User: What is the target, and where does the binder sit on it?

Target sequence: MQKAPKMTANDPGMSDSDRETLVRLQRLLAHTSELGRRTRGGETIPLDPLLAEIEDLMPAISAMRGGAGSAVQAPLHALLEEVNAIVAHLEGECALVRDEVHSVSNRRRASIAYASRNGLGSGESD

Starting binder: NNKFFKKIEKLSKKTRKIIEKILKKKPKMPGGHTFLLIFFIMKIALLYALIAIDGGVEELLEELEEAEELLEEFEEEFEEA

Co-folded model of the target and the binder:
Amino acid sequence: MQKAPKMTANDPGMSDSDRETLVRLQRLLAHTSELGRRTRGGETIPLDPLLAEIEDLMPAISAMRGGAGSAVQAPLHALLEEVNAIVAHLEGECALVRDEVHSVSNRRRASIAYASRNGLGSGESD
Amino acid sequence: NNKFFKKIEKLSKKTRKIIEKILKKKPKMPGGHTFLLIFFIMKIALLYALIAIDGGVEELLEELEEAEELLEEFEEEFEEA
Repeated sequence: MQKAPKMTANDPGMSDSDRETLVRLQRLLAHTSELGRRTRGGETIPLDPLLAEIEDLMPAISAMRGGAGSAVQAPLHALLEEVNAIVAHLEGECALVRDEVHSVSNRRRASIAYASRNGLGSGESD
Repeated sequence: NNKFFKKIEKLSKKTRKIIEKILKKKPKMPGGHTFLLIFFIMKIALLYALIAIDGGVEELLEELEEAEELLEEFEEEFEEA
């Protein structure tokens, strides 16, 4: 009866399957960062493999429990931050109407300012 | 939690349909629009995964609501085309 399983890096709550999923997530994070740089450079990138990995990986992560769930939180947050940066950059390039939804009050405010309300000193009350 | 897993499954199906529509209707669409849609769908999947693991902290729920709104607008644009 062997009682010395191979535990690494003080991760006692992670099975081999959970550890493998974490490695895939970390690879996805690195790959997404690289794609973000290439996308900002105007490069065309085959995105089907990226979406396929997301479709396979995210349900597996969502099913993780306890300590394994805690271990993937930081990589998931890092990935979300990377994707948010990519989206923000692309939104700026595409002049996407989606910015107007984010800025509903800006839409009203811009309409008011644009409507030629000159000579009025109340621009401070946005 | 069961609601969020069902939403992830639905998101996967939506993602596939949107990609198929983009590739069929606008195979030469400028990369920016295609990348924006795909990375945005990736953002929604990430938010669902984080909420499933962490139990839905308020910041993540706010980001998810915003992301879902934008996805609905994307779907309307591509459904009309």

Reply: The target is the flagellar protein FlgN from a Geminicoccaceae bacterium. The site is a mostly helical, hydrophobic surface that includes target Leu47, Met58, Leu80, Val83, Val87 and Leu90, with polar residues such as Asn84, Glu91 and Arg98 alongside. The 81-residue minibinder lays its second helix along it. All structures and binding effects here are computed estimates, untested by experiment.

User: Binder Phe5, in the first helix, rests against target Ser62. If we make Phe5→Arg, do we lose affinity?

Reply: No, predicted affinity is about the same. Arginine finds no lasting contact with the target, which suggests that the original one matters little. The starting design stays in place.

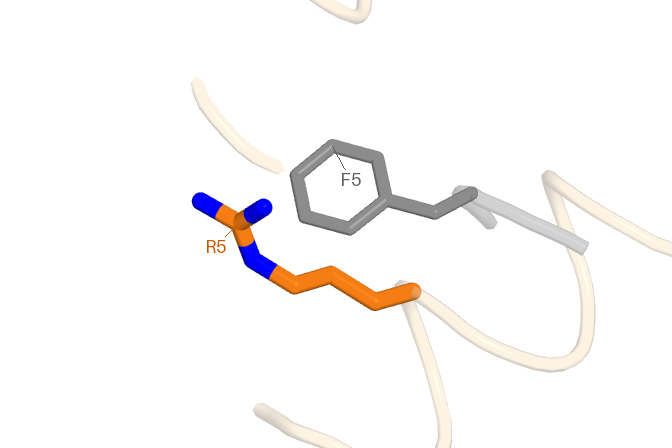
Phe5→Arg, with the old binder laid onto the new pose, the old side chain gray and the new one orange; target residues, blue in close-ups, are too distant to appear here. Each close-up shows one of several predicted models, with close polar atoms joined by dashes; the text follows the consensus of the predictions, so the two can differ.

User: In the second helix, binder Met42 touches target Leu28, Thr32, Leu50, Ile54, Leu79 and Val83, while binder Lys43 hydrogen-bonds to target Asn84. Does Met42→Ile/Lys43→Asn strengthen the binder's hold?

Reply: No, predicted binding gets far weaker, and the mutant has no reliable pose. Branched isoleucine may fit poorly where flexible methionine reaches in, and asparagine may be too short for the hydrogen bond, but their effects cannot be separated.

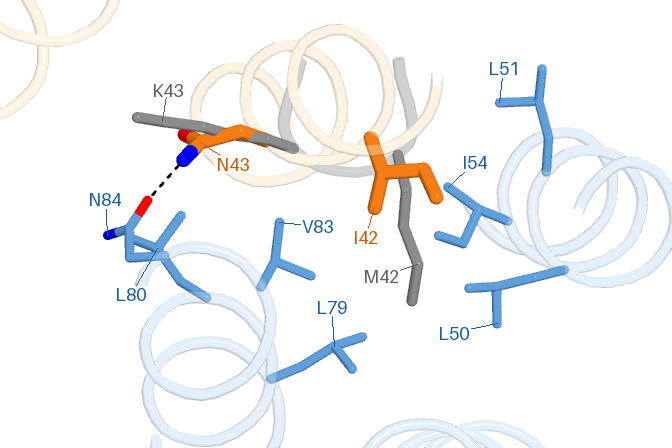
Met42→Ile/Lys43→Asn, with target Leu50, Ile54, Leu79, Val83 and Asn84 among the residues drawn.

User: Binder Ser12, in the first helix, grazes target Glu55, and binder Leu36, in the second, lies against target Val87, Leu90 and Glu91. Is Ser12→Asn/Leu36→Ile better, worse or the same as the best design so far?

Reply: Far worse, by prediction. The binder cannot be placed with confidence. Leu36 has the larger interface role, so branching closer to its backbone may spoil the fit, though Asn12 could also contribute.

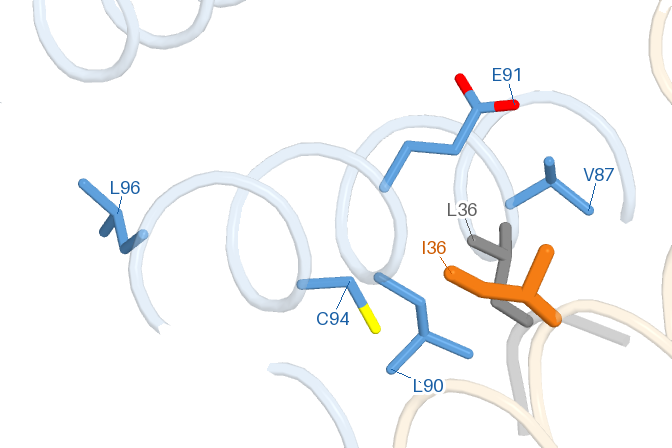
Leu36→Ile beside target Val87, Leu90, Glu91, Cys94 and Leu96.

User: In the second helix, binder Phe39 presses on target Leu50, Ile86 and Leu90, and binder Asp54 hydrogen-bonds to target Gln73. Is the Phe39→Ala/Asp54→Ser mutant a weaker or stronger partner?

Reply: Much stronger, the predictions suggest, and it becomes the best design so far. Ala39 lightly touches target Leu47, Val83, Ile86, Val87 and Leu90, while Ser54 only brushes target Gln73. The pose shifts: binder Phe35, Met42 and Leu46 gain contacts with target Pro46, Leu51 and Ile54, respectively, and binder Ile53 leaves target Gly69. Removing the bulky ring may let the helix settle more snugly, although neither replacement can be credited alone.

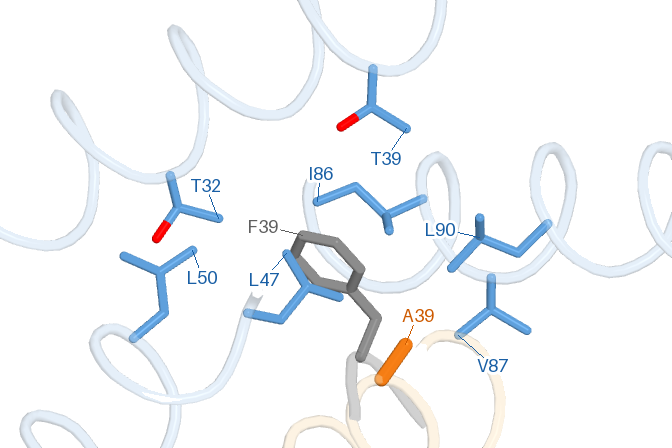
Phe39→Ala among target Thr32, Thr39, Leu47, Leu50, Ile86, Val87 and Leu90.

User: In that design, binder His33, in the second helix, just reaches target Cys94. If we make His33→Glu, do we lose affinity?

Reply: Yes, predicted affinity falls. Glutamate makes no stable target contact, and the pose shifts. A negative charge may suit this edge of the site less well than the histidine ring, so His33 stays.

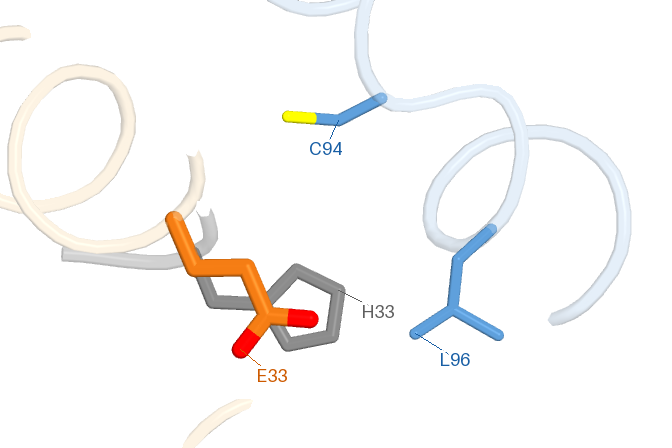
His33→Glu near target Cys94 and Leu96, with the old binder laid onto the new pose.

User: Binder Ile38, also in the second helix, sits against target Leu47 and Leu51. Does Ile38→Lys strengthen the binder's hold?

Reply: No, modeled binding gets weaker. Lysine keeps contact with target Leu47 and forms a salt bridge with target Asp48, but gives up Leu51. The charge pair apparently fails to make up for isoleucine's hydrophobic fit.

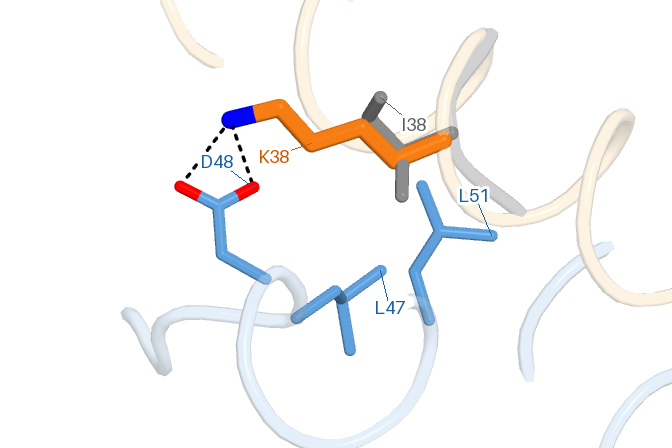
Ile38→Lys beside target Leu47, Asp48 and Leu51.

User: Binder Ala45, midway along that helix, lightly touches target Ile54 and Met58. Is Ala45→Ser better, worse or the same for binding?

Reply: Worse, according to the prediction. Serine keeps the same light contacts, and binder Glu77 gains packing against target Arg98. A plausible cost is placing a hydroxyl beside hydrophobic side chains, where it sheds water without finding a good hydrogen-bond partner.

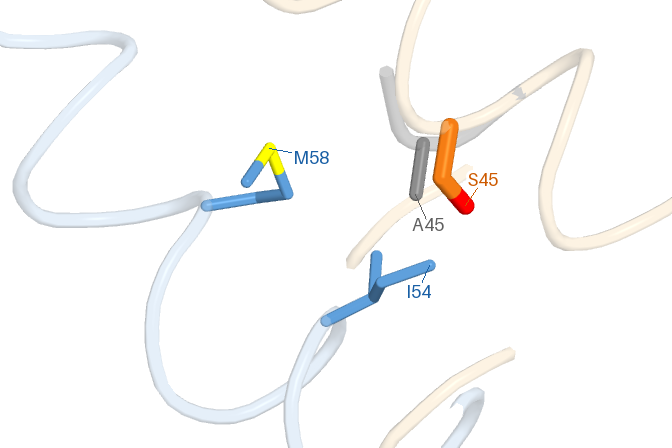
Ala45→Ser beside target Ile54 and Met58.

User: Binder Leu36 now contacts target Val87, Leu90, Glu91 and Cys94. Along the same helix, binder Leu46 meets target Ile54, Leu79, Leu80 and Val83. Is Leu36→Val/Leu46→Phe a weaker or stronger partner?

Reply: Much weaker, it appears from the modeling, which yields no dependable pose. Valine may fall short at one patch while phenylalanine crowds the other. Either or both could be responsible.

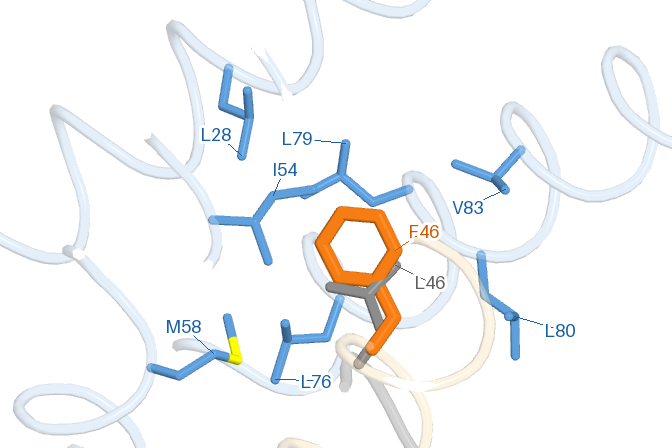
Leu46→Phe among target Leu28, Ile54, Met58, Leu76, Leu79, Leu80 and Val83.

User: Binder Lys26, in a loop, brushes target Asp48. If we make Lys26→Glu, do we lose affinity?

Reply: Yes, computed affinity falls. Glutamate holds no steady contact with the target. Reversing the charge probably turns a loose attraction to target Asp48 into repulsion.

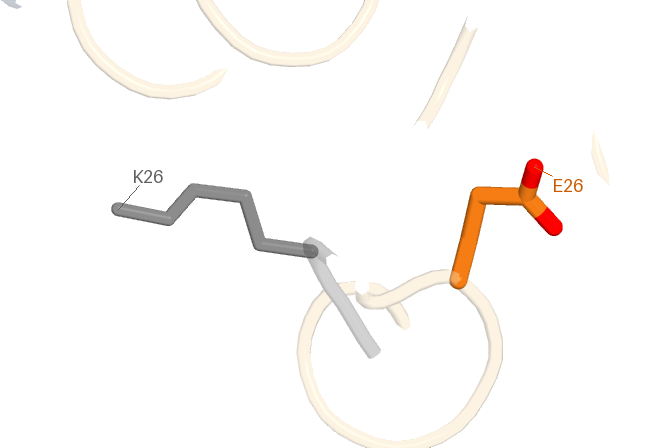
Lys26→Glu, with the old binder laid onto the new pose and no target residue near enough to draw.

User: Binder Leu47, in the second helix, leans on target Leu80, and binder Glu63, in the third, hydrogen-bonds to target Asn84. Does Leu47→Trp/Glu63→Arg strengthen the hold?

Reply: No, binding is predicted to be far weaker, and no trustworthy pose emerges. Tryptophan may be too large for the space, and arginine may disrupt the hydrogen bond, but the pair leaves the cause unresolved.

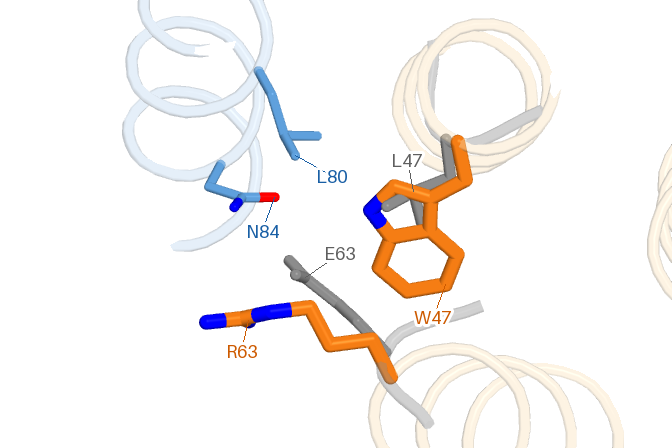
Leu47→Trp/Glu63→Arg beside target Leu80 and Asn84.

User: Binder Phe40, in the second helix, rests on target Val87. Is Phe40→Leu better, worse or the same as the best design so far?

Reply: Better, by prediction, so Leu40 is carried forward with Ala39 and Ser54. Leucine still rests on target Val87, so the contacts alone do not explain the gain. A smaller hydrophobic side chain may simply fit more comfortably.

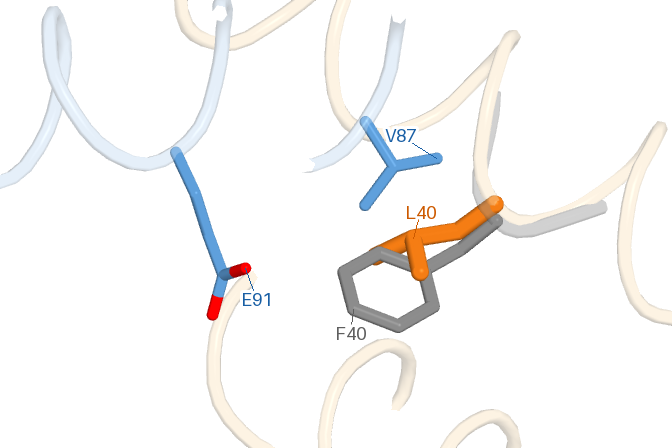
Phe40→Leu beside target Val87 and Glu91.

User: Binder Phe4, in the first helix, grazes target Ser62, and binder Leu60, in the third, grazes target His77. Is Phe4→Gln/Leu60→Lys a weaker or stronger partner?

Reply: Weaker, the modeling suggests. Gln4 has no lasting target contact, Lys60 lies against target Leu80, and binder Phe74 loses target Glu91. Both replacements remove hydrophobic side chains that may support the binder's own fold, though neither effect is isolated.

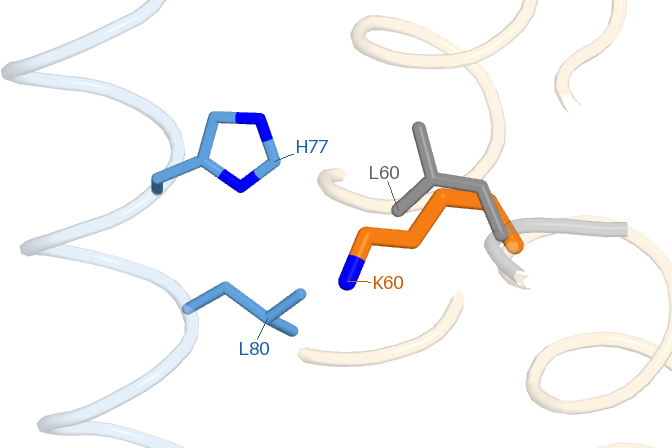
Leu60→Lys beside target His77 and Leu80.

User: Binder Ile38 contacts target Leu47 and Leu51, while binder Leu70, in the third helix, contacts target Glu91. If we make Ile38→Lys/Leu70→Glu, do we lose affinity?

Reply: Yes, affinity is expected to fall. Lys38 touches both target leucines and forms a salt bridge with target Asp48, while Glu70 brings a like charge close to target Glu91. The lysine is already unfavorable alone in the earlier mutant, and repulsion at position 70 may add a cost.

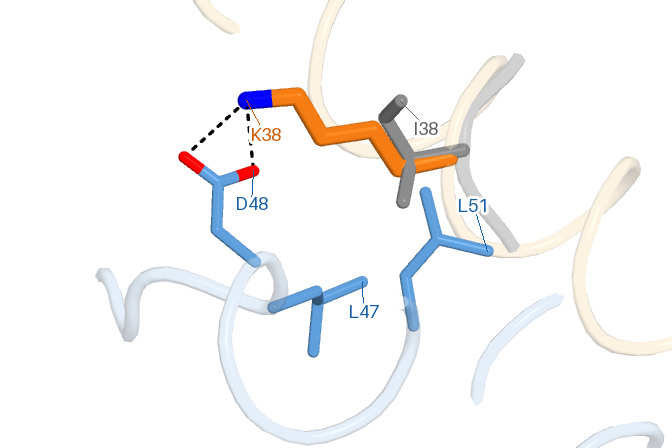
Ile38→Lys in the double mutant, with target Leu47, Asp48 and Leu51.

User: Binder Tyr48, in the second helix, has no consistent contact with the target. Does Tyr48→Ile strengthen the hold?

Reply: No, predicted binding gets weaker. Isoleucine makes no consistent contact either. Elsewhere, binder Ile53 gains target Ile61, and binder Phe74 loses target Glu91. Direct contacts do not explain this result; tyrosine may help maintain the binder's shape.

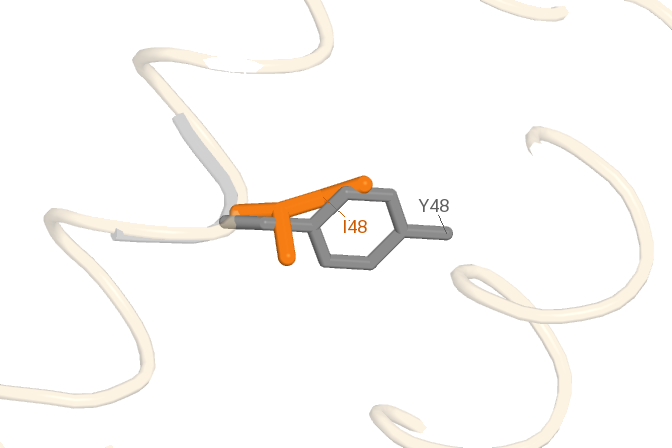
Tyr48→Ile, with no target residue close enough to draw.

User: Binder Leu47 still leans on target Leu80. Is the Leu47→Val mutant better, worse or the same for binding?

Reply: Worse, as modeled. Valine keeps that contact. Binder Ile53 gains target Ile61, binder Glu73 forms a salt bridge with target Arg98, and binder Phe74 loses target Glu91. Valine is shorter and less suited to a helix, which may outweigh the added contacts.

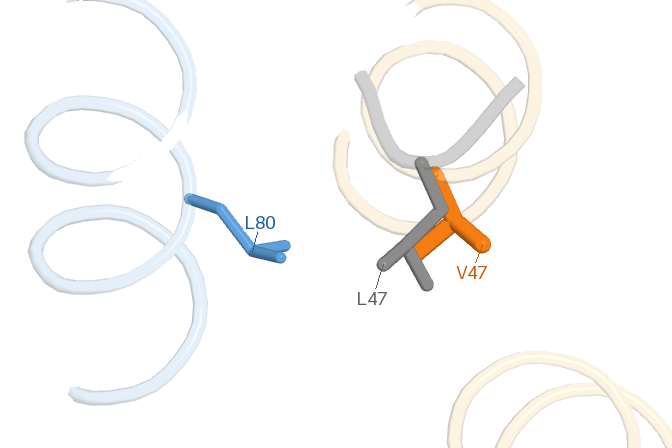
Leu47→Val beside target Leu80.

User: Binder Leu36 nestles among target Val87, Leu90, Glu91 and Cys94. Is Leu36→Ala a weaker or stronger partner?

Reply: Weaker, it appears from the prediction. Alanine only skims target Leu90 and Cys94, and the pose shifts. Binder Phe5 and Phe74 pick up target Pro59 and Cys94, respectively, and binder Ser12 hydrogen-bonds to target Glu55. These gains seem insufficient to replace leucine's packing, in keeping with the double mutants carrying isoleucine or valine here.

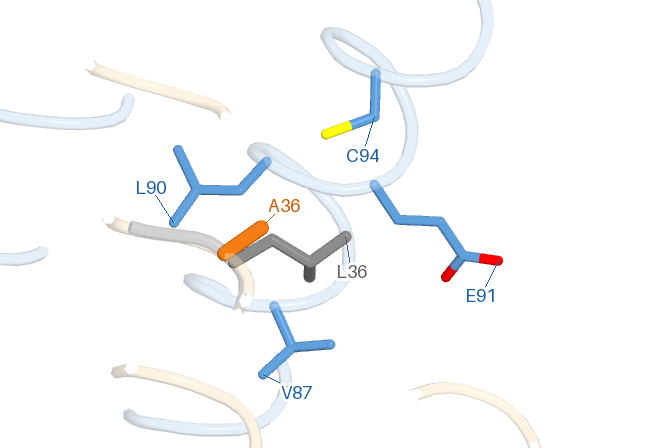
Leu36→Ala beside target Val87, Leu90, Glu91 and Cys94.

User: Binder Ala45 brushes target Ile54 and Met58, and binder Ala49, a helical turn away, sits against that methionine. If we make Ala45→Pro/Ala49→Trp, do we lose affinity?

Reply: Yes, predicted affinity falls. Both new residues press on target Ile54 and Met58, and tryptophan also reaches target Leu57, Ile61 and Leu76. Binder Lys26 gains a salt bridge with target Asp48, and binder His33 meets target Val97. However, binder Lys43 trades packing on target Asn84 for Leu80, and binder Leu46 loses target Met58 and Val83. Proline may distort the helix, or tryptophan may displace its neighbors.

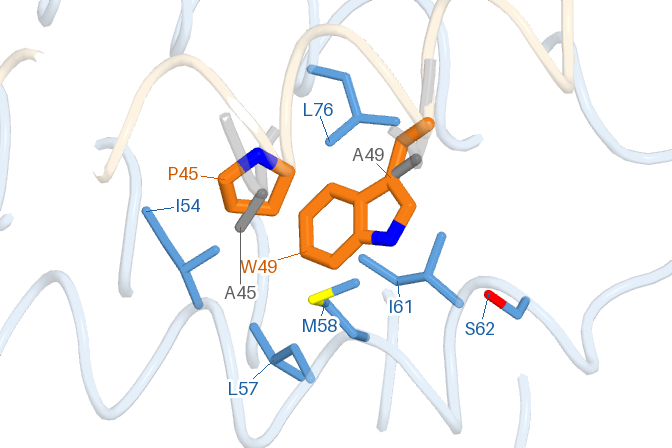
Ala45→Pro/Ala49→Trp among target Ile54, Leu57, Met58, Ile61, Ser62 and Leu76.

User: With binder Ala49 again sitting against target Met58, does Ala49→Arg strengthen the hold?

Reply: No, computed binding gets weaker. The binder adopts a different pose, with arginine against target Thr44, Leu47 and Leu90 and hydrogen-bonded to the backbone of target Ile45. Together with the tryptophan mutant, this suggests that the original pose favors a small residue here.

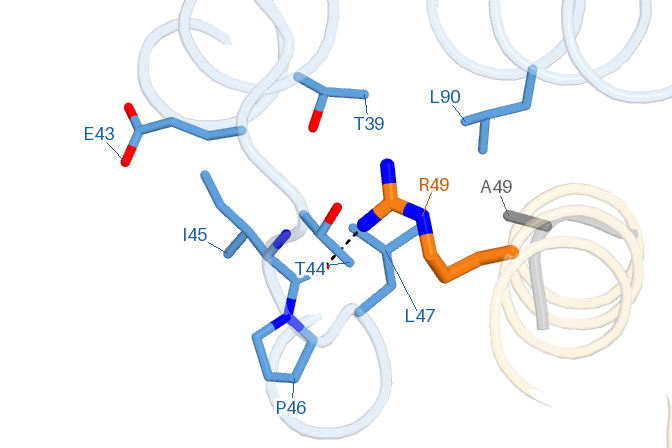
Ala49→Arg, with the old binder laid onto the new pose, near target residues including Thr44, Ile45, Leu47 and Leu90.

User: Which design is best overall?

Reply: The one carrying Phe39→Ala/Phe40→Leu/Asp54→Ser. It is predicted to bind far better than the starting design, and its interface is modeled with confidence.

Final sequence: NNKFFKKIEKLSKKTRKIIEKILKKKPKMPGGHTFLLIALIMKIALLYALIAISGGVEELLEELEEAEELLEEFEEEFEEA

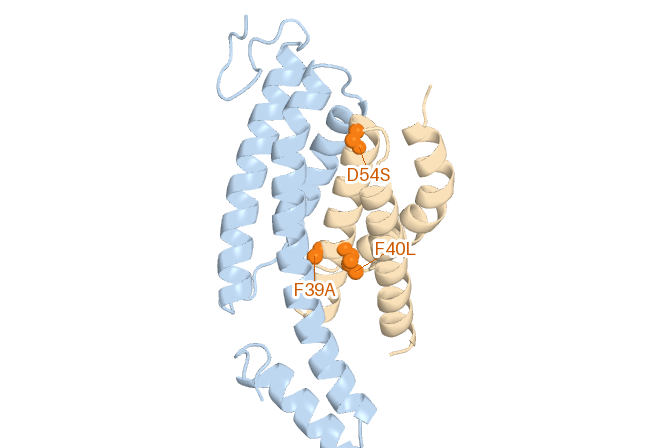
The whole final complex, with the target pale blue, the binder pale orange and the side chains that differ from the start shown as orange spheres.

User: What does this target want from a binder?

Reply: The predictions favor a hydrophobic second helix with side chains sized to the surface. Binder Phe35 meets the target loop at Thr44 to Pro46, binder Leu36 covers the patch around target Leu90, and binder Ile38 lies on target Leu47 and Leu51. Binder Met42 and Leu46 fill the middle near target Ile54 and Val83, while binder Leu47 and Leu50 cover target Leu80.

On the binder, leucine is favored at 36, 40 and 47, and alanine at 45 and 49. Ala39 and Ser54 are favored as a pair, and Lys26, His33 and Tyr48 are worth keeping despite modest or absent contact. The favored design also retains hydrogen bonds from binder Lys43 and Glu63 to target Asn84, and a salt bridge from binder Glu77 to target Arg98.

The predictions argue against glutamate at binder positions 26 and 33, lysine at 38, serine at 45 and bulk at 49. Less certainly, they disfavor large rings at 46 and 47 and a negative charge at 70. An added contact or salt bridge seems a poor trade when it disturbs the fit of the central helix.